Antibody Fv variants against a Bacillus Pleckstrin homology domain-containing protein

Target, a bacterial Pleckstrin homology domain-containing protein from Bacillus (possibly one domain of it): MKDEHRKIMSAVSYYKTERTIDGNQQHYTKKQYDIYLYEDKILTGSRHFSLEHVNDVSYRPISDAGLLYLHTNQGVFAFEVDVDPADFIKSYKKLKNSIK

Starting Fv, with heavy (H:) and light (L:) chains each numbered sequentially: VH: EVQLVQSGAEVKKPGESLKISCKGSGYTFTDYGIGWVRQMPGKGLEWMGDIYPYFDGAYYSEKFKVQVTISADKSISTAYLQWSSLKASDTAMYYCARIILSEGQIFDYWGQGTLVTVSS VL: DIVMTQTPLSLSVTPGQPASISCRSSQSLVGSDGTNLLHWYLQKPGQSPQLLIYEASNRFEGVPDRFSGSGSGTDFTLKISRVEAEDVGVYYCMQNAQLPNTFGQGTKVEIK

The two are predicted to dock like this:
């Protein structure tokens, strides 16, 4: 969820399978969400992480997509992305290094 | 399709070591996490920990982190749960389960379970 | 740790009648976007658990539409509109809002 009062340092879109109801029928579709990097936090669709609790951000290409991983004090969170999040990871690493 | 096949039932004595396995097939093993869940006889489900085989790093419930080791061999699409010294209280059914691609641990496909019996 | 409490622990239902299972958490399970990080599993007799409902209200693929989930915050409900013989088993709620992931103690559903 976007924080409209803060500067977005970087963002990347990811996808989740979601149930939708159209009339009396149920459908499963992929819905787009965003990960936002701020100076002090990362916001995802359902999660909020203080940047100090994010130990690493990594990426792995898979067949026709990729997986972005947040390595946190609450475990690993995997996000299906359709573009290389290199700029997001670079921005994250710059922010983490500036905290030292 | 997606299958997680666990190693067979084990009968052990206290103090013995044990390593049980969970082999994934029908999907790209390294794209997903694997969780381990304990069910003591007649009891409910307990999350023990999980691993993302691509990273070879595991996360543990505080309750289990000194009692077991979670590992994987991605070259053979297999995750492991291992004890260095079994106790009678380790008698339980142990399930592995695949973690869905999304935010957090949701287990979509489960192995058939491995019954571990520890008795003197 | 977040404690998950299910009620009732056991439920006997006449075939074709509705069933309702409650799950209460010791802390809010609401994520940053309002998503409820609460999931439901069914363990049929002699079988492994299977995912039914994720994020409080989303049916997993292949799950019949007689199963529905609702609730938010700390109070959640699984409903079966018409119980069938194949619905017998133990139903577990689980939270993944905060490690460790925790399950409710289970609700055994039987046909009478």
């Amino acid at each position: 969820m976007k924080d409209e009062h803060r500067k977005i340092m970087s963002a990347v879109s990811y996808y989740k399978t979601e149930r939708t109801i159209d009339g009396n029928q149920q459908h499963y579709t992929k819905k787009q969400y965003d990960i936002y990097l701020y100076e002090d936090k990362i916001l995802t669709g359902s999660r909020h992480f203080s940047l100090e609790h994010v130990n690493d951000v990594s990426y792995r290409p898979i067949s026709d997509a990729g997986l972005l991983y947040l390595h946190t004090n609450q475990g690993v969170f995997a996000f299906e992305v359709d573009v290389d999040p290199a700029d997001f990871i670079k921005s994250y690493k710059k922010l983490k290094n500036s905290i030292k | 399709e997606v299958q997680l096949v666990q190693s067979g039932a084990e009968v052990k004595k206290p103090g013995e070591s044990l390593k049980i396995s969970c082999k994934g097939s029908g999907y790209t093993f390294t794209d997903y996490g694997i969780g381990w869940v304990r069910q003591m006889p007649g009891k409910g489900l307990e999350w023990m920990g999980d691993i993302y085989p691509y990273f070879d790093g595991a996360y543990y419930s505080e309750k289990f982190k000194v009692q077991v080791t979670i590992s994987a061999d991605k070259s053979i699409s297999t995750a492991y749960l291992q004890w260095s010294s079994l106790k009678a209280s380790d008698t339980a059914m142990y399930y592995c389960a695949r973690i869905i691609l999304s935010e957090g641990q949701i287990f979509d496909y489960w192995g058939q379970g491995t019954l571990v019996t520890v008795s003197s | 740790d977040i404690v998950m409490t299910q009620t009732p622990l056991s439920l006997s239902v006449t075939p074709g009648q509705p069933a309702s299972i409650s799950c209460r958490s010791s802390q809010s399970l609401v994520g940053s976007d309002g998503t409820n990080l609460l999931h439901w599993y069914l363990q049929k007799p002699g079988q492994s658990p299977q995912l039914l409902i994720y994020e409080a209200s989303n049916r997993f693929e292949g799950v019949p539409d007689r199963f529905s989930g609702s609730g938010s915050g700390t109070d959640f409900t699984l409903k079966i509109s018409r119980v069938e013989a194949e619905d017998v088993g133990v139903y577990y709620c689980m939270q993944n809002a905060q490690l460790p992931n925790t399950f409710g103690q289970g609700t055994k559903v039987e046909i009478k």

None of these binders was made or assayed, so all structures and outcomes are computed predictions.

1. H:Phe55 to Trp in CDR-H2, L:Gly31 to Asn in CDR-L1 and L:Phe60 to Tyr in CDR-L2 sharply reduced predicted binding relative to the starting design, which remained the reference. The tryptophan kept the packing on target Tyr69 and His71 and also reached Ser58, while L:Tyr60 stayed peripheral. L:Asn31 hydrogen-bonded to the target Ser46 backbone, but its neighbour L:Ser32 lost bonds to the backbone of target Ser46 and Arg47. That disturbance may have outweighed the added contacts.

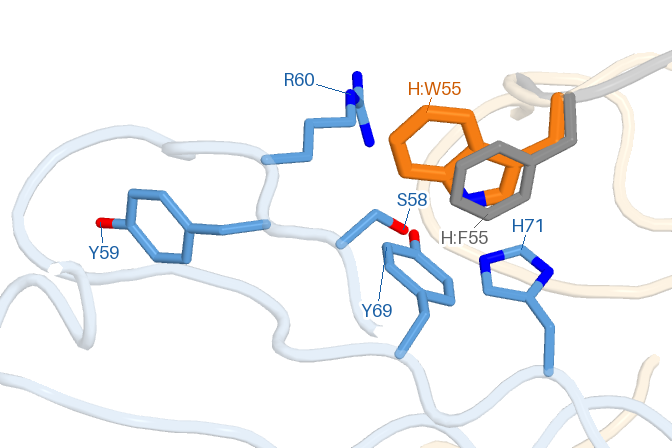
H:Phe55 to Trp near target Ser58, Tyr69 and His71, with the old side chain gray, the new one orange and target residues blue. Here and below, any dashes link polar atoms that lie close in one sampled model; a bond that most other predictions lack is treated as absent in the text.

2. With H:Tyr54 to Phe in CDR-H2 and L:Val30 to Arg in CDR-L1, predicted binding was unchanged. Either ring lay against target Arg60, suggesting that the hydroxyl was dispensable. Neither residue at L:30 made lasting contact with the target.

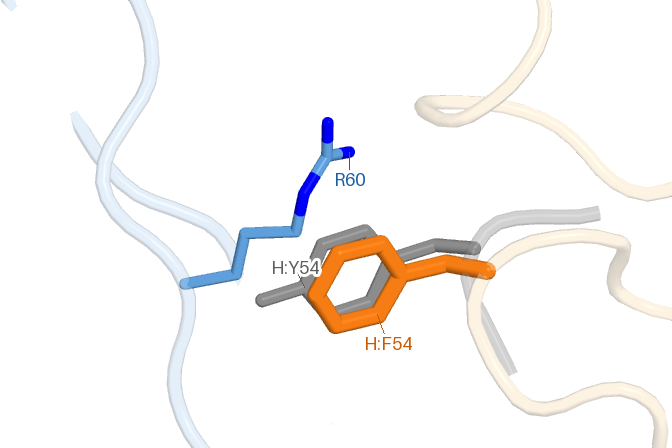
H:Tyr54 to Phe beside target Arg60.

3. Pairing H:Tyr54 to Arg with L:Ser57 to Tyr in CDR-L2 left predicted binding about the same. H:Arg54 still rested on target Arg60 despite their like charges, and L:57 lost its backbone hydrogen bond to target Arg19. New heavy-chain contacts with target Tyr69 may have compensated.

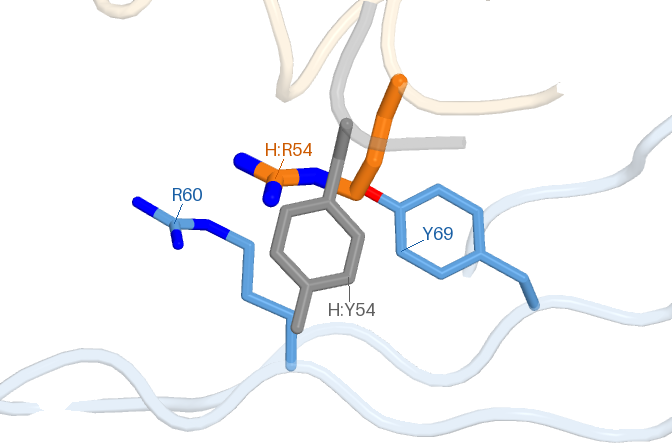
H:Tyr54 to Arg with target Arg60 and Tyr69.

4. After H:Tyr52 to Ile and H:Phe55 to Tyr in CDR-H2, plus L:Ser57 to Glu, the modelled interface deteriorated. The isoleucine still touched target Val76 and the new tyrosine hydroxyl bonded to target Ser58, while L:57 again let go of target Arg19. Losing the ring at H:52 or having to desolvate a hydroxyl at H:55 could explain the cost, but neither was isolated.

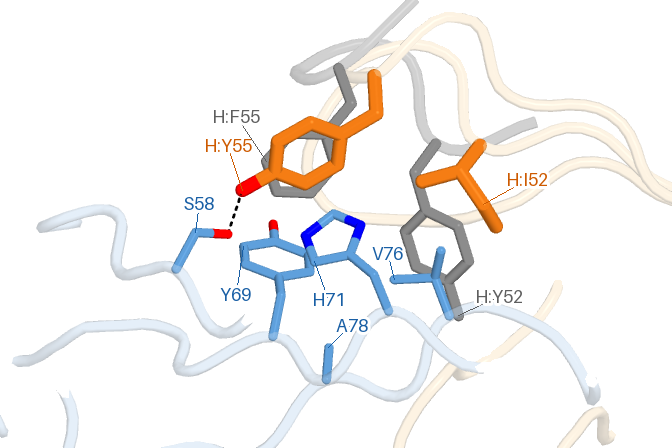
H:Phe55 to Tyr and H:Tyr52 to Ile among target Ser58, Tyr69, His71 and Val76.

5. H:Tyr52 to Phe and H:Tyr59 to Arg, both in CDR-H2, reduced predicted binding. The phenylalanine kept target Val76 and added Tyr69. H:Tyr59 had covered target Gly75 and Val76, whereas the arginine left Val76 and bonded to the backbone of target Thr72 and Asn73. A flexible, charged side chain may have been a poor substitute for a flat ring there.

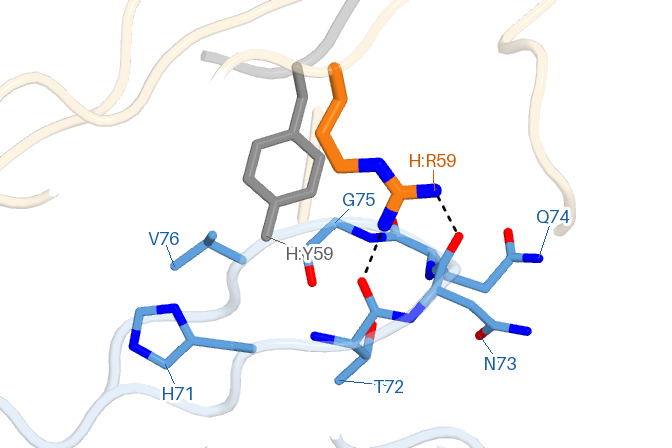
H:Tyr59 to Arg along target His71 through Val76.

6. When H:Leu101 to Met in CDR-H3 accompanied L:Asp33 to Lys in CDR-L1, the modelled interface deteriorated severely. In the reference, the leucine contacted target Leu67, and the aspartate sat against target Met1, Gly45 and Ser46. The variant could not be placed reliably, so its contacts are unknown. Charge reversal near the loop bearing target Arg47 is one possible cause.

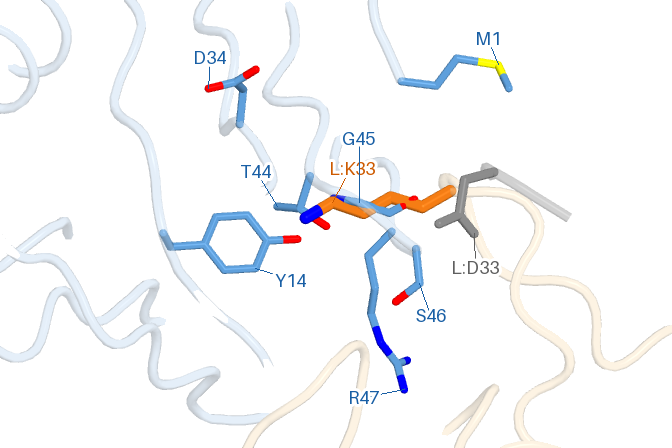
L:Asp33 to Lys, overlaid on the reference pose, near target Met1, Gly45, Ser46 and Arg47.

7. H:Ser102 to Met and H:Glu103 to Tyr in CDR-H3 made no appreciable difference to predicted binding. The glutamate had formed a salt bridge with target Lys16 and hydrogen bonds with target Tyr14, Thr44 and Ser46. The tyrosine instead leaned on Lys16 and bonded to the target Thr17 backbone, while the methionine packed against target Ala78. These contacts may have offset the lost polar network.

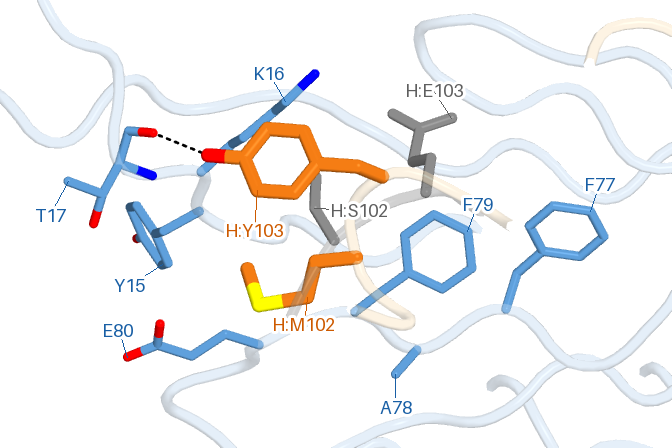
H:Glu103 to Tyr and H:Ser102 to Met with target Lys16, Thr17 and Ala78.

8. With H:Thr30 to Gly in CDR-H1 and L:Glu61 to Asn in CDR-L2, predicted binding held level. H:30 gave up a backbone hydrogen bond to target Arg60, while L:61 went from grazing target Tyr28 to hydrogen-bonding with it, plausibly an even trade.

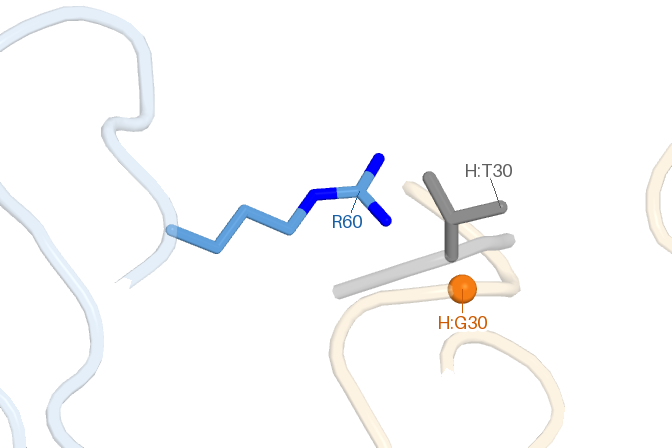
H:Thr30 to Gly beside target Arg60.

9. H:Gly33 to Ala in CDR-H1, combined with H:Tyr54 to Phe, left predicted binding unchanged. The added methyl group found no stable target partner, and phenylalanine again preserved the contact with target Arg60.

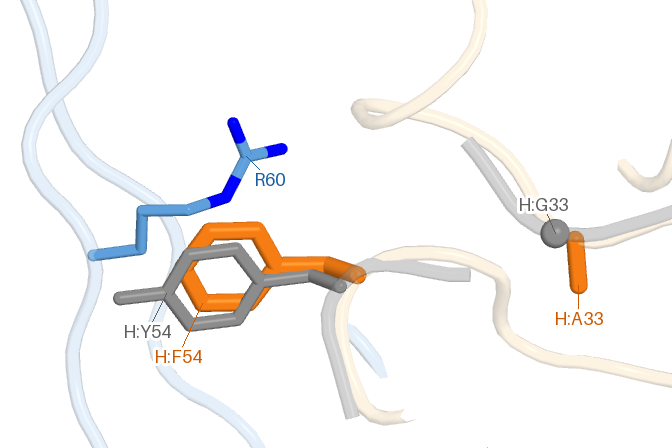
H:Tyr54 to Phe and H:Gly33 to Ala with target Arg60.

10. With H:Gly57 to Met in CDR-H2, H:Ile106 to Asn in CDR-H3 and L:Asn96 to Thr in CDR-L3, the modelled interface improved, and this variant became the reference. Direct contacts explained little: the methionine only brushed target His71, H:106 stayed off the target, and L:96 kept its backbone bond to target Arg47. Elsewhere, H:Tyr59 and H:Gln105 gained hydrogen bonds to the backbone of target Thr72 and Val76, respectively, although L:Glu55 lost its salt bridge to target Lys16. The benefit may have come from repositioning neighbouring residues.

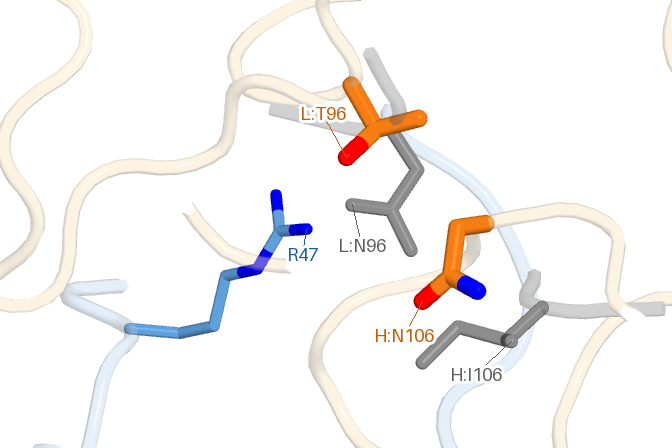
L:Asn96 to Thr and H:Ile106 to Asn with target Arg47.

11. H:Glu103 to Thr, with L:Leu99 to Thr in CDR-L3, left predicted binding level with the new reference. The shorter H:Thr103 hardly reached target Lys16 and Arg47, while L:Thr99 maintained packing and hydrogen bonding at target Gln74. Extra packing by H:Tyr52 on target Tyr69 and Ala78 perhaps made up for the glutamate's bonds.

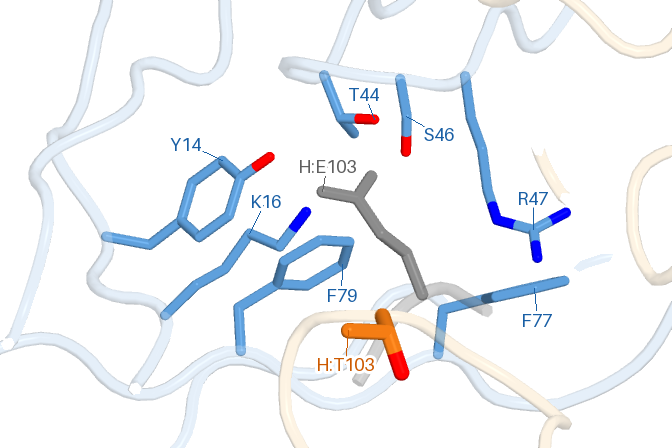
H:Glu103 to Thr among target Tyr14, Lys16, Ser46 and Arg47.

12. For H:Tyr52 to Met plus H:Glu103 to Ser, predicted binding was essentially unchanged. Methionine retained the hydrophobic contact with target Val76. Serine bonded to target Ser46 but gave up the salt bridge, and H:Leu101 gained a backbone bond with target Ala78. The glutamate's network may only just have repaid the cost of desolvating its charge.

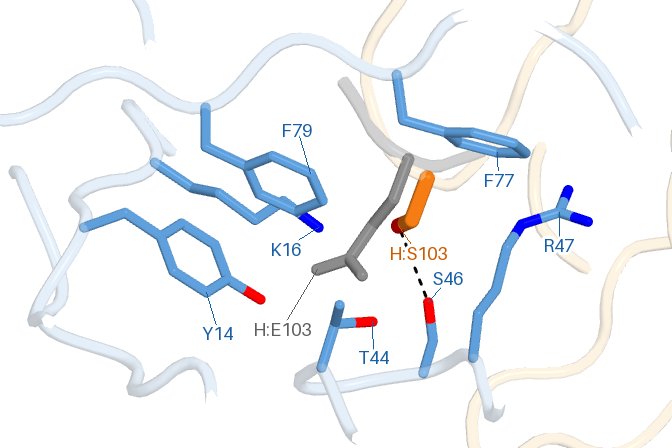
H:Glu103 to Ser near target Lys16, Thr44, Ser46 and Arg47.

13. H:Gly104 to Lys and H:Gln105 to Leu in CDR-H3 greatly reduced predicted binding. Where glycine had merely skimmed target Arg47, lysine brought a positive charge close to target Lys16. Leucine kept the packing on target Phe77 but lacked the amide that had bonded to the target Val76 backbone. Either the repulsion or the missing bond could have contributed.

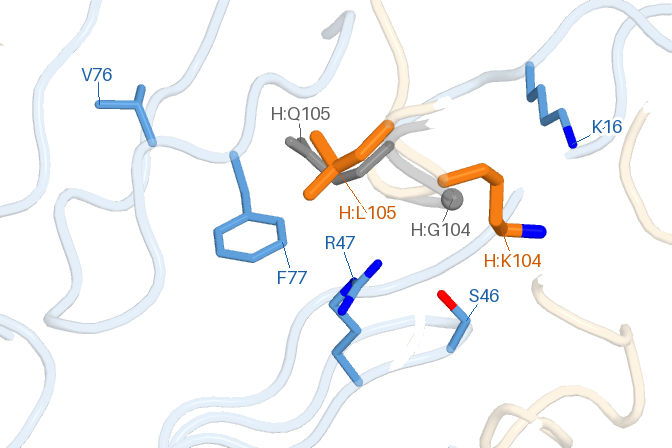
H:Gln105 to Leu and H:Gly104 to Lys with target Lys16, Val76 and Phe77.

14. H:Tyr52 to Phe together with H:Tyr54 to Trp improved predicted binding, and both entered the reference. The phenylalanine touched target Gly75 as well as Val76, and the tryptophan stayed on target Arg60, where a broad indole may make a better cation-pi partner. Since H:Phe52 also appeared in variant 5, H:Arg59 was the likelier liability there.

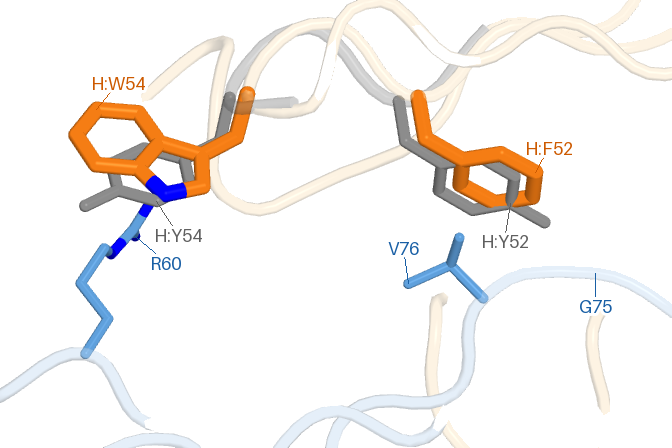
H:Tyr52 to Phe and H:Tyr54 to Trp with target Arg60, Gly75 and Val76.

15. After H:Glu103 to Pro, with L:Ser32 to Lys and L:Leu37 to Phe in CDR-L1, the modelled interface deteriorated markedly. Proline retained only a backbone bond to target Arg47. L:32 exchanged hydrogen bonds to the backbone of target Met1 and Gly45 for packing on target His48, while L:37 remained against Arg47. Because other replacements of H:Glu103 were tolerated, proline's rigidity or the light-chain mutations seemed likelier causes than the lost carboxylate alone.

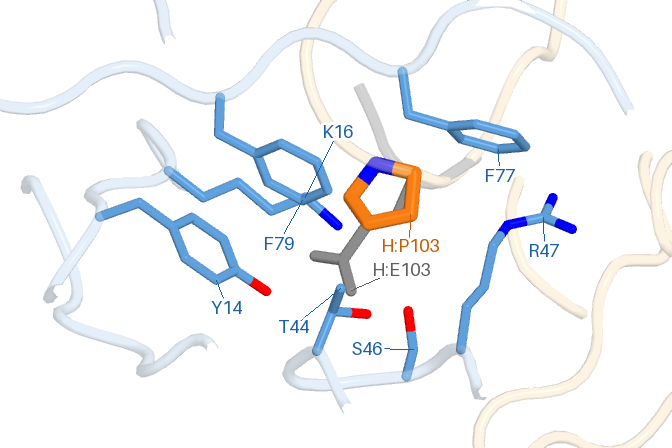
H:Glu103 to Pro among target Tyr14, Lys16, Ser46 and Arg47.

16. H:Gly104 to Asp and L:Asp33 to Gln had little net effect on predicted binding. The new aspartate formed a salt bridge with target Lys16, and the glutamine stayed against target Met1 and Gly45. Any electrostatic gain may have been cancelled as H:Leu101 lost its packing on target Ala78 and L:Leu37 its packing on target Arg47.

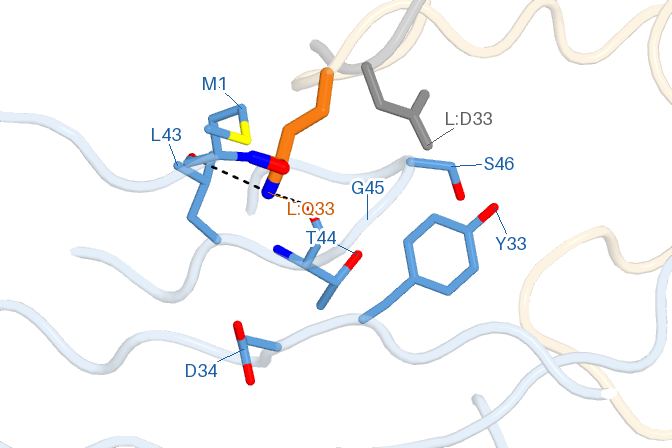
L:Asp33 to Gln beside target Met1, Thr44, Gly45 and Ser46.

17. With H:Ile100 to Asp and H:Gly104 to Ser in CDR-H3, predicted binding was improved, and the pair was carried into the reference. The contacts did not explain this: H:100 had no persistent target partner, H:104 still only grazed target Arg47, and H:Leu101 lost packing on target Ala78. A steadier loop or longer-range attraction to the target's basic residues is possible.

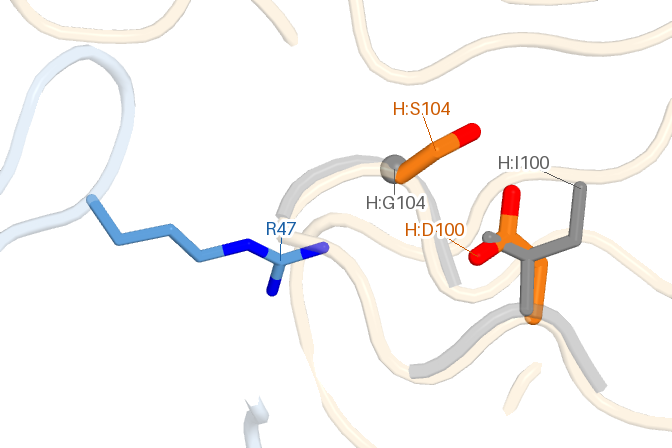
H:Gly104 to Ser and H:Ile100 to Asp with target Arg47.

18. H:Ser104 to Thr, alongside L:Ala97 to Gly and L:Gln98 to Arg in CDR-L3, left predicted binding where it was. L:97 bonded to target Arg47 through its backbone, which glycine could also do. H:104 and L:98 remained in marginal contact with target Arg47 and Gln74, respectively.

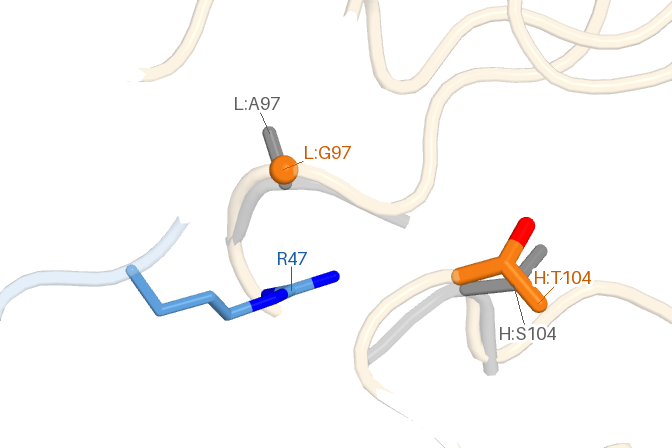
L:Ala97 to Gly and H:Ser104 to Thr with target Arg47.

Variant 17 was the best overall, with predicted binding greatly improved over the start. It carried H:Tyr52 to Phe, H:Tyr54 to Trp, H:Gly57 to Met, H:Ile100 to Asp, H:Gly104 to Ser, H:Ile106 to Asn and L:Asn96 to Thr, and its interface was modelled with confidence.

Final sequence: VH: EVQLVQSGAEVKKPGESLKISCKGSGYTFTDYGIGWVRQMPGKGLEWMGDIFPWFDMAYYSEKFKVQVTISADKSISTAYLQWSSLKASDTAMYYCARIDLSESQNFDYWGQGTLVTVSS VL: DIVMTQTPLSLSVTPGQPASISCRSSQSLVGSDGTNLLHWYLQKPGQSPQLLIYEASNRFEGVPDRFSGSGSGTDFTLKISRVEAEDVGVYYCMQTAQLPNTFGQGTKVEIK

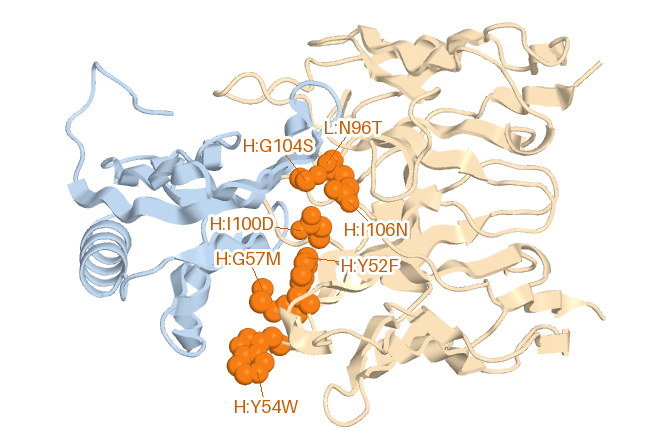
The whole final complex, with the target pale blue, the binder pale orange and side chains that differ from the start as orange spheres.

For this target, the predictions favor an aromatic, hydrophobic CDR-H2: H:Trp54 on target Arg60, H:Phe55 on target Tyr69 and His71, H:Phe52 and H:Met57 on target Val76, and H:Tyr59 along target Thr72 to Gly75. Nearby, H:Asp31 supplies a salt bridge to Arg60.

In CDR-H3 they favor mostly polar side chains, with H:Gln105 bonding to the target Val76 backbone and serine or threonine at H:104. H:Asp100 and H:Asn106 accompanied gains, though neither was tested alone. H:Glu103 is richly connected around target Lys16 and Ser46, yet variants with Tyr, Thr or Ser there did about as well. The light chain holds the target's Gly45 to Arg47 loop largely through backbone bonds involving the small residues L:Ser32, L:Asp33, L:Thr96 and L:Ala97.

The predictions argue against lysine at H:104, L:32 or L:33, arginine at H:59, proline at H:103, and larger residues at H:55 or L:31. Each came with other mutations, so these cautions are inferences from combinations.